# Reading a minibinder interface with a Brachionus peptidase C51 domain

The starting design is a 77-residue helical minibinder that lays its second helix across a peptidase C51 domain-containing protein from Brachionus, possibly one domain of a longer chain. Every structure and outcome here is computed, and none is measured.

Target sequence: MKFLPILAIVLIVHYSDAGTLSCSSSSSSAASRYYCTPADNTSTSACSQCAAGVKYWCPTNPLLSTRSWKKGIKVLDNCNSIPRYTAIATFPNGGYSGHAAVFISCSGTSIQVYDQWNGKTWGSRNIWNTAGSISNNPNYFYTVIV

Starting binder: SSPRARRSFRRMEREVRRLIRRLRRAERAGSRAGRRLADALVDAIEVPLQNADHRFEGDPELQRELARLKSEHTAAM

Backbone model:
Amino acid sequence: MKFLPILAIVLIVHYSDAGTLSCSSSSSSAASRYYCTPADNTSTSACSQCAAGVKYWCPTNPLLSTRSWKKGIKVLDNCNSIPRYTAIATFPNGGYSGHAAVFISCSGTSIQVYDQWNGKTWGSRNIWNTAGSISNNPNYFYTVIV
Amino acid sequence: SSPRARRSFRRMEREVRRLIRRLRRAERAGSRAGRRLADALVDAIEVPLQNADHRFEGDPELQRELARLKSEHTAAM
């Protein structure tokens, strides 16, 4: 029977794409304010976090702590293959810490995203500074696996 | 880095390490309540860490210390 090789190929392709956290396209047309789920809406400081915005726009069922986030593929090495509205984040030691955003596009060493933090409401920006801190250096960004 | 920046960083550092100790205890508890607490603590610890990343932008000494603190956080997960 020749079905097992075909089925295995289908399963491998499906598993390769499974788990990548995707985001609502509404994130790029939203009003400039902070976005967070009720779980993160305990203070302005919590709600203004970058990961709070990503959890809001890139929801999971059940809702997940960033403790569940796993490092995916490197954004700058995969500009042509990462879909618009994919969650991206930094994983300095294999676990999430630092920054998170919604991916729009990249070219050269510049990544266009939507993000927020305490001091910047949800909106577009480019992450371009290869000499910058982790939140501003495009080399530190990977897709998020859940 | 200035004395004021270093003092601010050390205050944040103490707060974060206190929360990391709570995270480690929640992880060791092994209960459903402990896991729920650990999930919440992981996200709560990121608040001061993410604020510090932006606050100490352009300070490479404090950014290196911040990177070590982030490593302590991820190791405790």
């Amino acid at each position: 029977m020749k079905f097992l090789p075909i089925l295995a190929i289908v399963l491998i392709v499906h598993y390769s794409d499974a788990g990548t956290l995707s985001c609502s396209s509404s994130s790029s047309s939203a009003a400039s304010r902070y976005y967070c789920t009720p779980a993160d809406n305990t203070s302005t400081s919590a709600c203004s976090q970058c990961a709070a915005g990503v959890k809001y726009w890139c929801p999971t069922n059940p809702l997940l702590s960033t403790r569940s986030w796993k490092k995916g593929i490197k954004v700058l090495d995969n500009c042509n293959s990462i879909p618009r509205y994919t969650a991206i984040a930094t994983f300095p030691n294999g676990g999430y810490s630092g920054h998170a955003a919604v991916f729009i596009s990249c070219s050269g060493t510049s990544i266009q995203v939507y993000d927020q933090w305490n001091g910047k409401t949800w909106g577009s920006r480019n992450i371009w500074n290869t000499a910058g801190s982790i939140s501003n250096n495009p080399n530190y960004f990977y897709t998020v696996i859940v | 880095s200035s004395p004021r920046a270093r003092r601010s960083f050390r205050r944040m550092e103490r707060e974060v390490r206190r929360l990391i100790r709570r995270l480690r205890r929640a992880e060791r508890a092994g209960s459903r309540a402990g896991r729920r607490l650990a999930d919440a603590l992981v996200d709560a610890i990121e608040v001061p860490l993410q604020n510090a990343d932006h606050r100490f932008e352009g300070d490479p000494e404090l950014q290196r210390e911040l990177a070590r603190l982030k490593s302590e956080h991820t190791a405790a997960m």

On helix 2, binder Asp39 and Asp43 pair with target Arg67 and Lys55. Binder Glu46 and Gln50 meet the target's Tyr96–Gly98 loop, and binder Asp53 reaches target Ser135. Helix 1 adds a contact with Arg67, while helix 3 rests on target Gly95 and Ser97.

Each mutant is built on the running best and compared with it. Substitutions are always in the binder.

## 1. Arg35Glu/Asp53Glu

On helix 2, Arg35 grazes target Arg67 and Asp53 hydrogen-bonds to target Ser135. What follows from reversing one charge and lengthening the other side chain?

Prediction: Binding is stronger, and this becomes the running best. Glu35 forms a salt bridge with Arg67, while Glu53 bonds to target Ser133 and Ser135. Relieved repulsion and longer reach are both plausible causes.

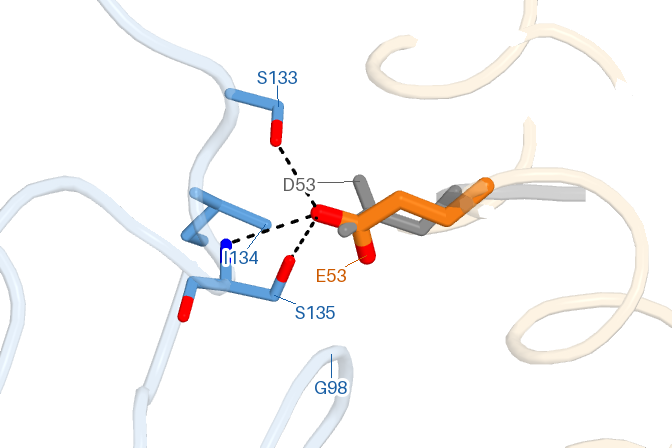
Asp53Glu near target Ser133, Ile134 and Ser135, with the old side chain gray, the new one orange and target residues blue. The close-ups each come from a single predicted structure, whose polar contacts are dashed; the text follows the consensus of the predictions, so the two can differ.

## 2. Lys70Arg

Lys70, on helix 3, lies against target Ser97. Does a different positive group matter?

Prediction: Affinity rises, so Arg70 is carried forward. It hydrogen-bonds to Ser97 and also touches target Pro92 and Ile134. Its broad guanidinium group probably bridges these loops better than lysine's amine.

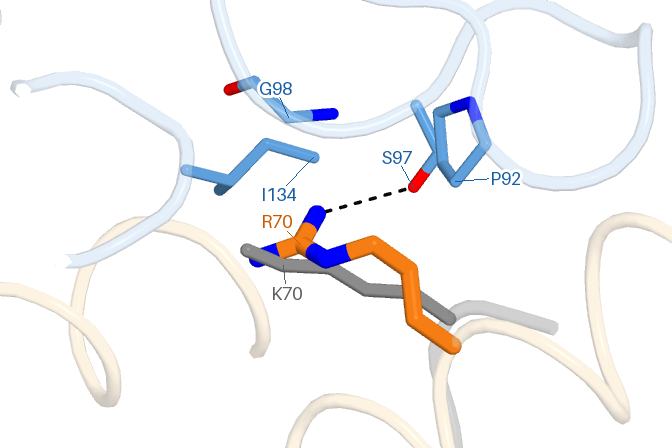
Lys70Arg with target Pro92, Ser97, Gly98 and Ile134.

## 3. Glu35Ile

Glu35 pairs with target Arg67. What does a hydrophobic residue do here?

Prediction: The substitution is harmless but brings no gain, and Glu35 stays. Ile35 only brushes Arg67, so the salt bridge appears dispensable. Removing the original positive charge may have mattered more than adding a negative one.

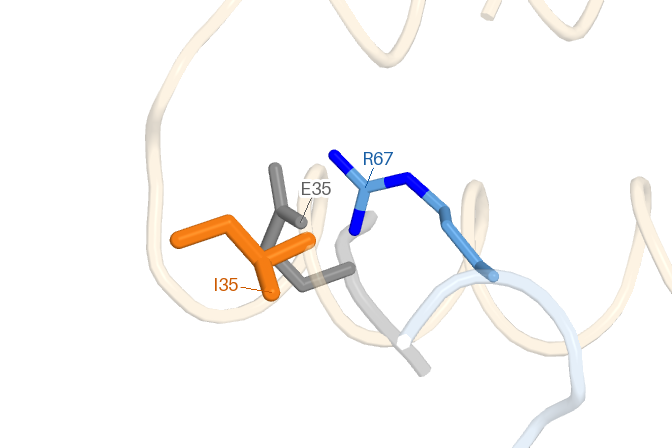
Glu35Ile beside target Arg67.

## 4. Glu57Lys

Glu57, in the loop after helix 2, now makes only glancing contact with target Asn136. Does its charge matter?

Prediction: Affinity is about level, and the running best stands. Lys57 finds no lasting partner, which suggests little role for charge at this edge.

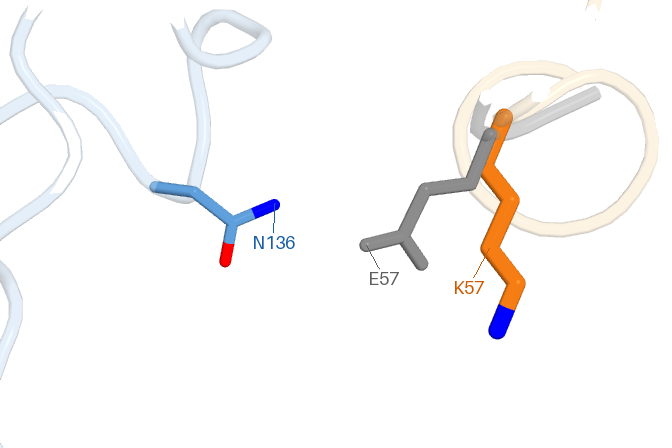
Glu57Lys near target Asn136.

## 5. Glu27Gln/His73Lys

Glu27 on helix 1 forms a salt bridge with target Arg67, while His73 on helix 3 skims target Tyr96 and Ser97. How does this pair fare?

Prediction: Binding is stronger, and both substitutions join the running best. Gln27 hydrogen-bonds to Arg67 and lies against it. Lys73 bonds to the Tyr96 backbone, plausibly because its flexible chain can reach the carbonyl. This mutant alone cannot divide the credit.

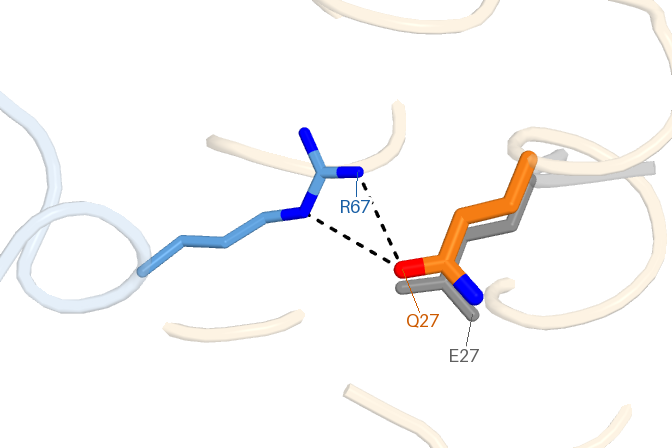
Glu27Gln beside target Arg67.

## 6. Val42Ile/Glu53Phe

Val42, on helix 2, rests against target Arg67, and Glu53 hydrogen-bonds along target Ser133–Ser135. What does added hydrophobic bulk do?

Prediction: Affinity falls sharply, and neither substitution is kept. Ile42 still touches Arg67. Phe53 covers target Ser133–Asn136 without hydrogen bonds, and binder Gln50 loses its bond to target Tyr96. A ring may suit this polar loop poorly, though Ile42 could share the blame.

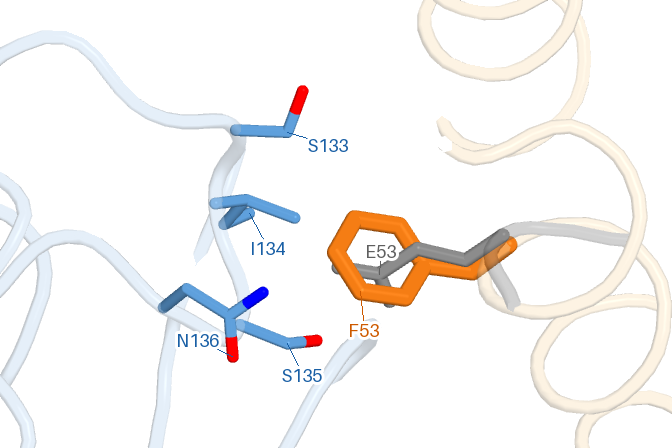
Glu53Phe with target Ser133, Ile134, Ser135 and Asn136.

## 7. Glu46Asn

In mid-helix 2, Glu46 lies against target Tyr96 and bonds to target Ser97 and the Gly98 backbone. How does a shorter, neutral residue compare?

Prediction: Binding is essentially unchanged, so Glu46 remains. Asn46 bonds to target Thr66 instead, and binder Gln50 shifts toward target Gln49 and Cys50. These alternative polar contacts seem to compensate.

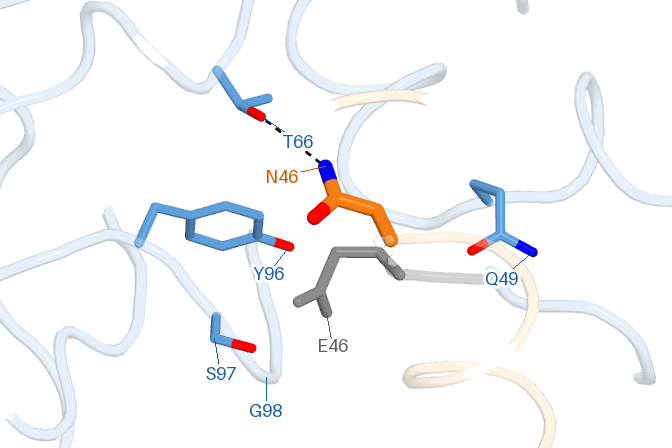
Glu46Asn among target Gln49, Thr66, Tyr96, Ser97 and Gly98.

## 8. Glu53Gly

Glu53 bonds to target Ser133 and Ser135 and to the backbone there. What happens with no side chain?

Prediction: Affinity holds roughly steady, leaving the running best in place. Gly53 makes no stable contact, and binder Gln50 again turns toward target Gln49 and Cys50. Glutamate's bonds look optional, perhaps because water serves these serines about as well.

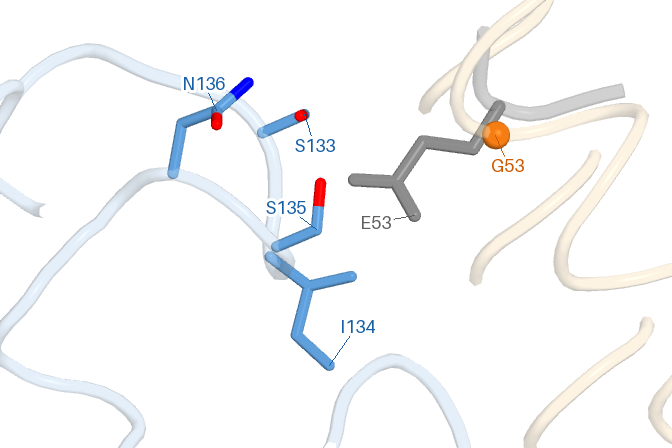
Glu53Gly beside the target's Ser133–Asn136 loop.

## 9. Ser71Gln

Ser71, on helix 3, hydrogen-bonds to target Asn93. Does a longer polar side chain change anything?

Prediction: The effect is neutral, and Ser71 stays. Gln71 hardly reaches Asn93, so the original bond probably contributes little.

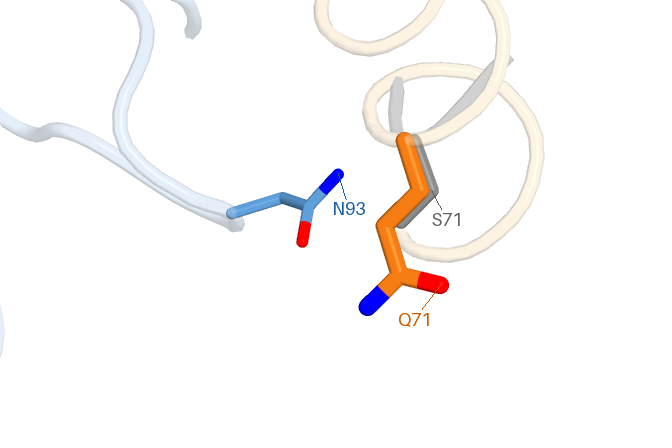
Ser71Gln near target Asn93.

## 10. Ala38Arg/Gln50Leu

On helix 2, Ala38 sits against target Arg67, while Gln50 bonds to target Tyr96 and the Gly98 backbone. How do arginine and leucine fit?

Prediction: Binding is much weaker, and the mutant is dropped. Arg38 has no steady partner, Leu50 moves against target Trp117, and binder Asp39 and Asp43 lose bonds to target Ser65. Repulsion from Arg67, the loss of a polar group at 50, or both may be responsible.

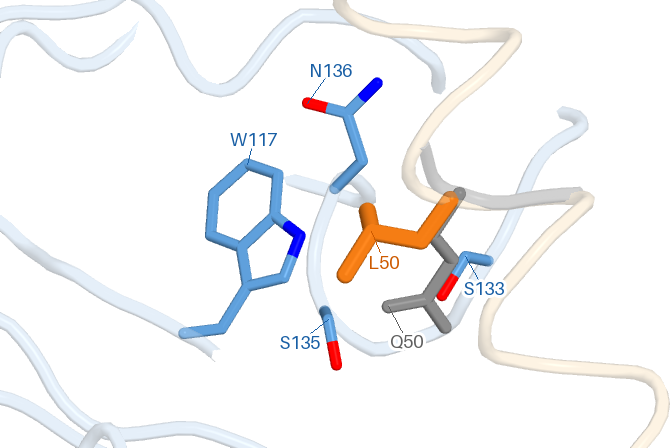
Gln50Leu with target Trp117, Ser133, Ser135 and Asn136, the old binder laid onto the new pose.

## 11. Glu35Met/Glu46Pro

Glu35 pairs with target Arg67, and Glu46 engages target Tyr96–Gly98. What comes of replacing both acids?

Prediction: The pair is very harmful and is discarded. No reliable bound arrangement emerges. Since isoleucine is tolerated at 35, suspicion falls on proline, which lacks the backbone NH that a helix needs, though it is not tested alone.

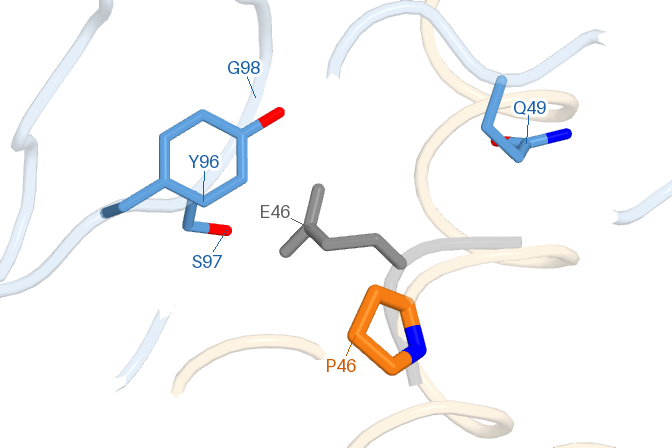
Glu46Pro with target Gln49, Tyr96, Ser97 and Gly98.

## 12. Val47Ala

Val47, on helix 2, leans on target Gln49. What is the effect of trimming it?

Prediction: Little changes in affinity, and Val47 is retained. Ala47 only grazes Gln49, suggesting that this hydrophobic contact with a polar residue is worth little.

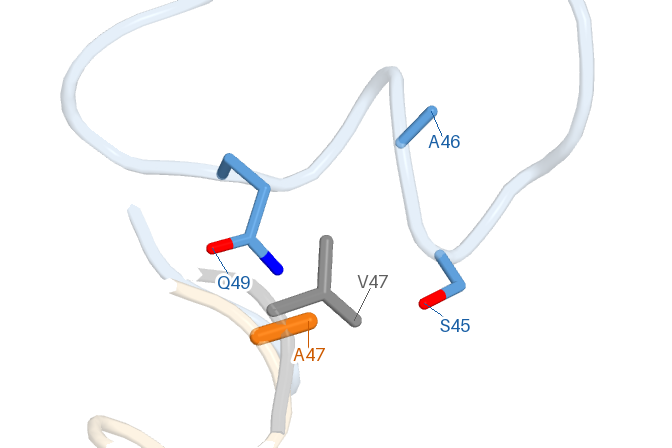
Val47Ala near target Ser45, Ala46 and Gln49.

## 13. Lys73Ser

Lys73 hydrogen-bonds to the backbone of target Tyr96. How does a short hydroxyl side chain compare?

Prediction: Affinity falls, so Lys73 stays. Ser73 makes no lasting contact, and binder Thr74 trades target Gly95 for Asn93. Lysine's reach, and possibly its charge, seems to help seat helix 3, supporting a role for it in mutant 5.

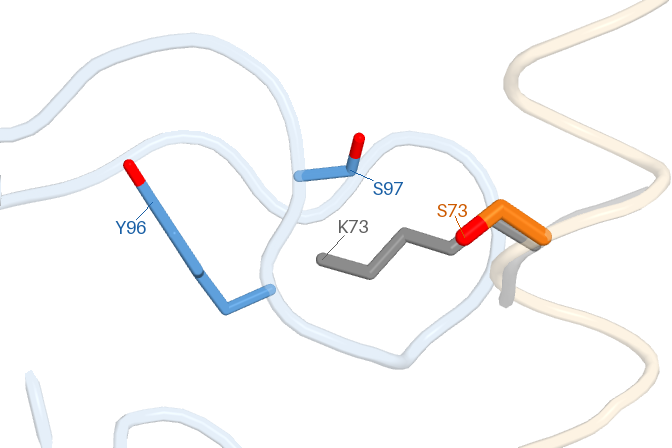
Lys73Ser beside target Tyr96 and Ser97.

## 14. Glu53Ala/Glu57Phe

Glu53 bonds along target Ser133–Ser135, and Glu57 brushes target Asn136. What if both become nonpolar?

Prediction: Binding is far weaker, and the running best is unchanged. The model cannot place the binder with confidence, so contacts offer no explanation. Gly53 and Lys57 are each tolerated, pointing tentatively to the aromatic ring or to losing both acids together.

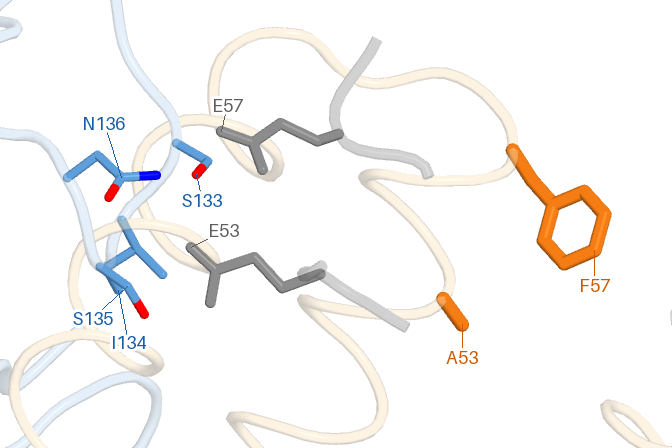
Glu53Ala/Glu57Phe near target Ser133–Asn136, the mutant laid onto the earlier design's pose.

## 15. Gln27Tyr/Asp39Lys

Gln27 bonds to target Arg67, while Asp39 forms a salt bridge with it and touches target Ser65. How does this patch respond to a ring and a charge reversal?

Prediction: Affinity drops steeply, and both substitutions are rejected. The binder's position becomes uncertain. Lys39 would put like charge beside Arg67, a likely cause, but crowding by Tyr27 cannot be excluded.

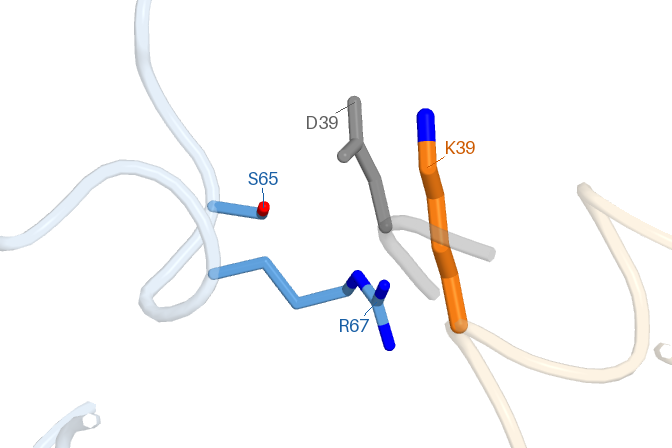
Asp39Lys with target Ser65 and Arg67.

## 16. Glu46Met/Gln50Tyr

Glu46 and Gln50, one helical turn apart, both bond to the target's Tyr96–Gly98 loop. What do more hydrophobic residues do here?

Prediction: The combination is strongly harmful and goes no further. No dependable complex is found. Methionine cannot match the polar bonds of glutamate or asparagine, and tyrosine may be too bulky, but their effects cannot be separated.

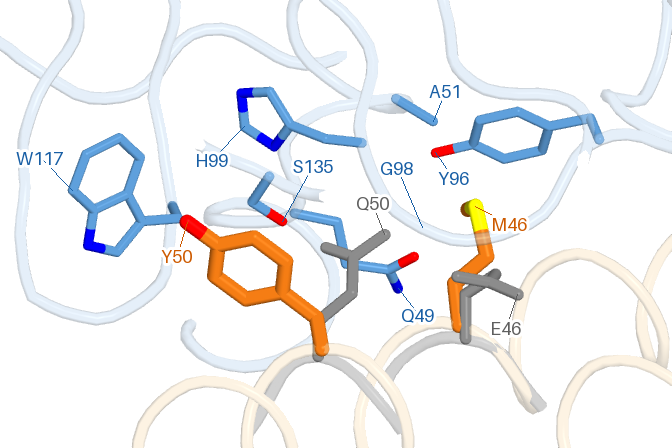
Glu46Met/Gln50Tyr among target Gln49, Ala51, Tyr96, Gly98, His99, Trp117 and Ser135.

## 17. Glu53Asp/Ser71Asp

Glu53 bonds to target Ser133–Ser135, and Ser71 to target Asn93. What does aspartate do at both positions?

Prediction: Binding is about the same, and the running best stands. Asp53 keeps a bond to Ser135, while Asp71 skims target Pro92 and Asn93. This fits the tolerance both positions show in single substitutions.

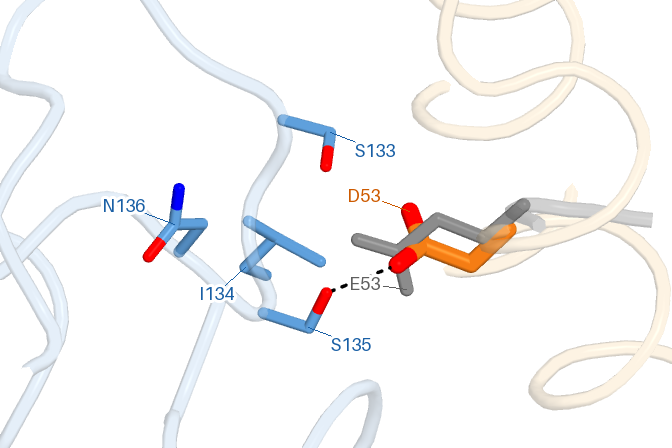
Glu53Asp with target Ser133, Ile134, Ser135 and Asn136.

## What this target wants from a binder

The overall best is mutant 5, carrying Glu27Gln/Arg35Glu/Asp53Glu/Lys70Arg/His73Lys. Its interface is modelled with confidence, and its predicted binding is far stronger than the starting design's.

Final binder: SSPRARRSFRRMEREVRRLIRRLRRAQRAGSRAGERLADALVDAIEVPLQNAEHRFEGDPELQRELARLRSEKTAAM

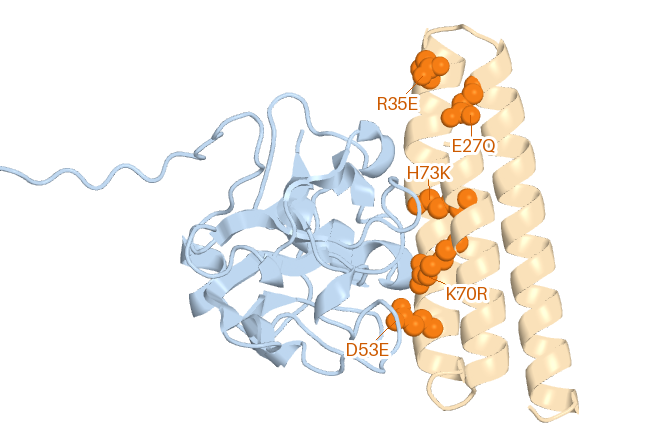
The final complex, with the target pale blue, the binder pale orange and side chains that differ from the start as orange spheres.

The predictions favor long, positive side chains on helix 3, with Arg70 against target Ser97 and Lys73 reaching the Tyr96 backbone. These have the clearest support, since each is tested by a single substitution.

Around target Arg67, they favor acidic or neutral binder residues: Gln27, Asp39, the small Ala38 and Val42, and glutamate or isoleucine at 35. Binder Asp43 pairs with target Lys55 and His54 rests on target Trp117, though neither is varied. In the middle of helix 2, polar residues are preferred, with glutamate or asparagine at 46 and glutamine at 50. Binder positions 47, 53, 57 and 71 allow some freedom.

The features to avoid are positive charge beside target Arg67, proline within helix 2, hydrophobic replacements at 46 and 50, and aromatic rings facing target Ser133–Asn136. Each of these cautions is inferred from double mutants, so the individual culprits remain uncertain.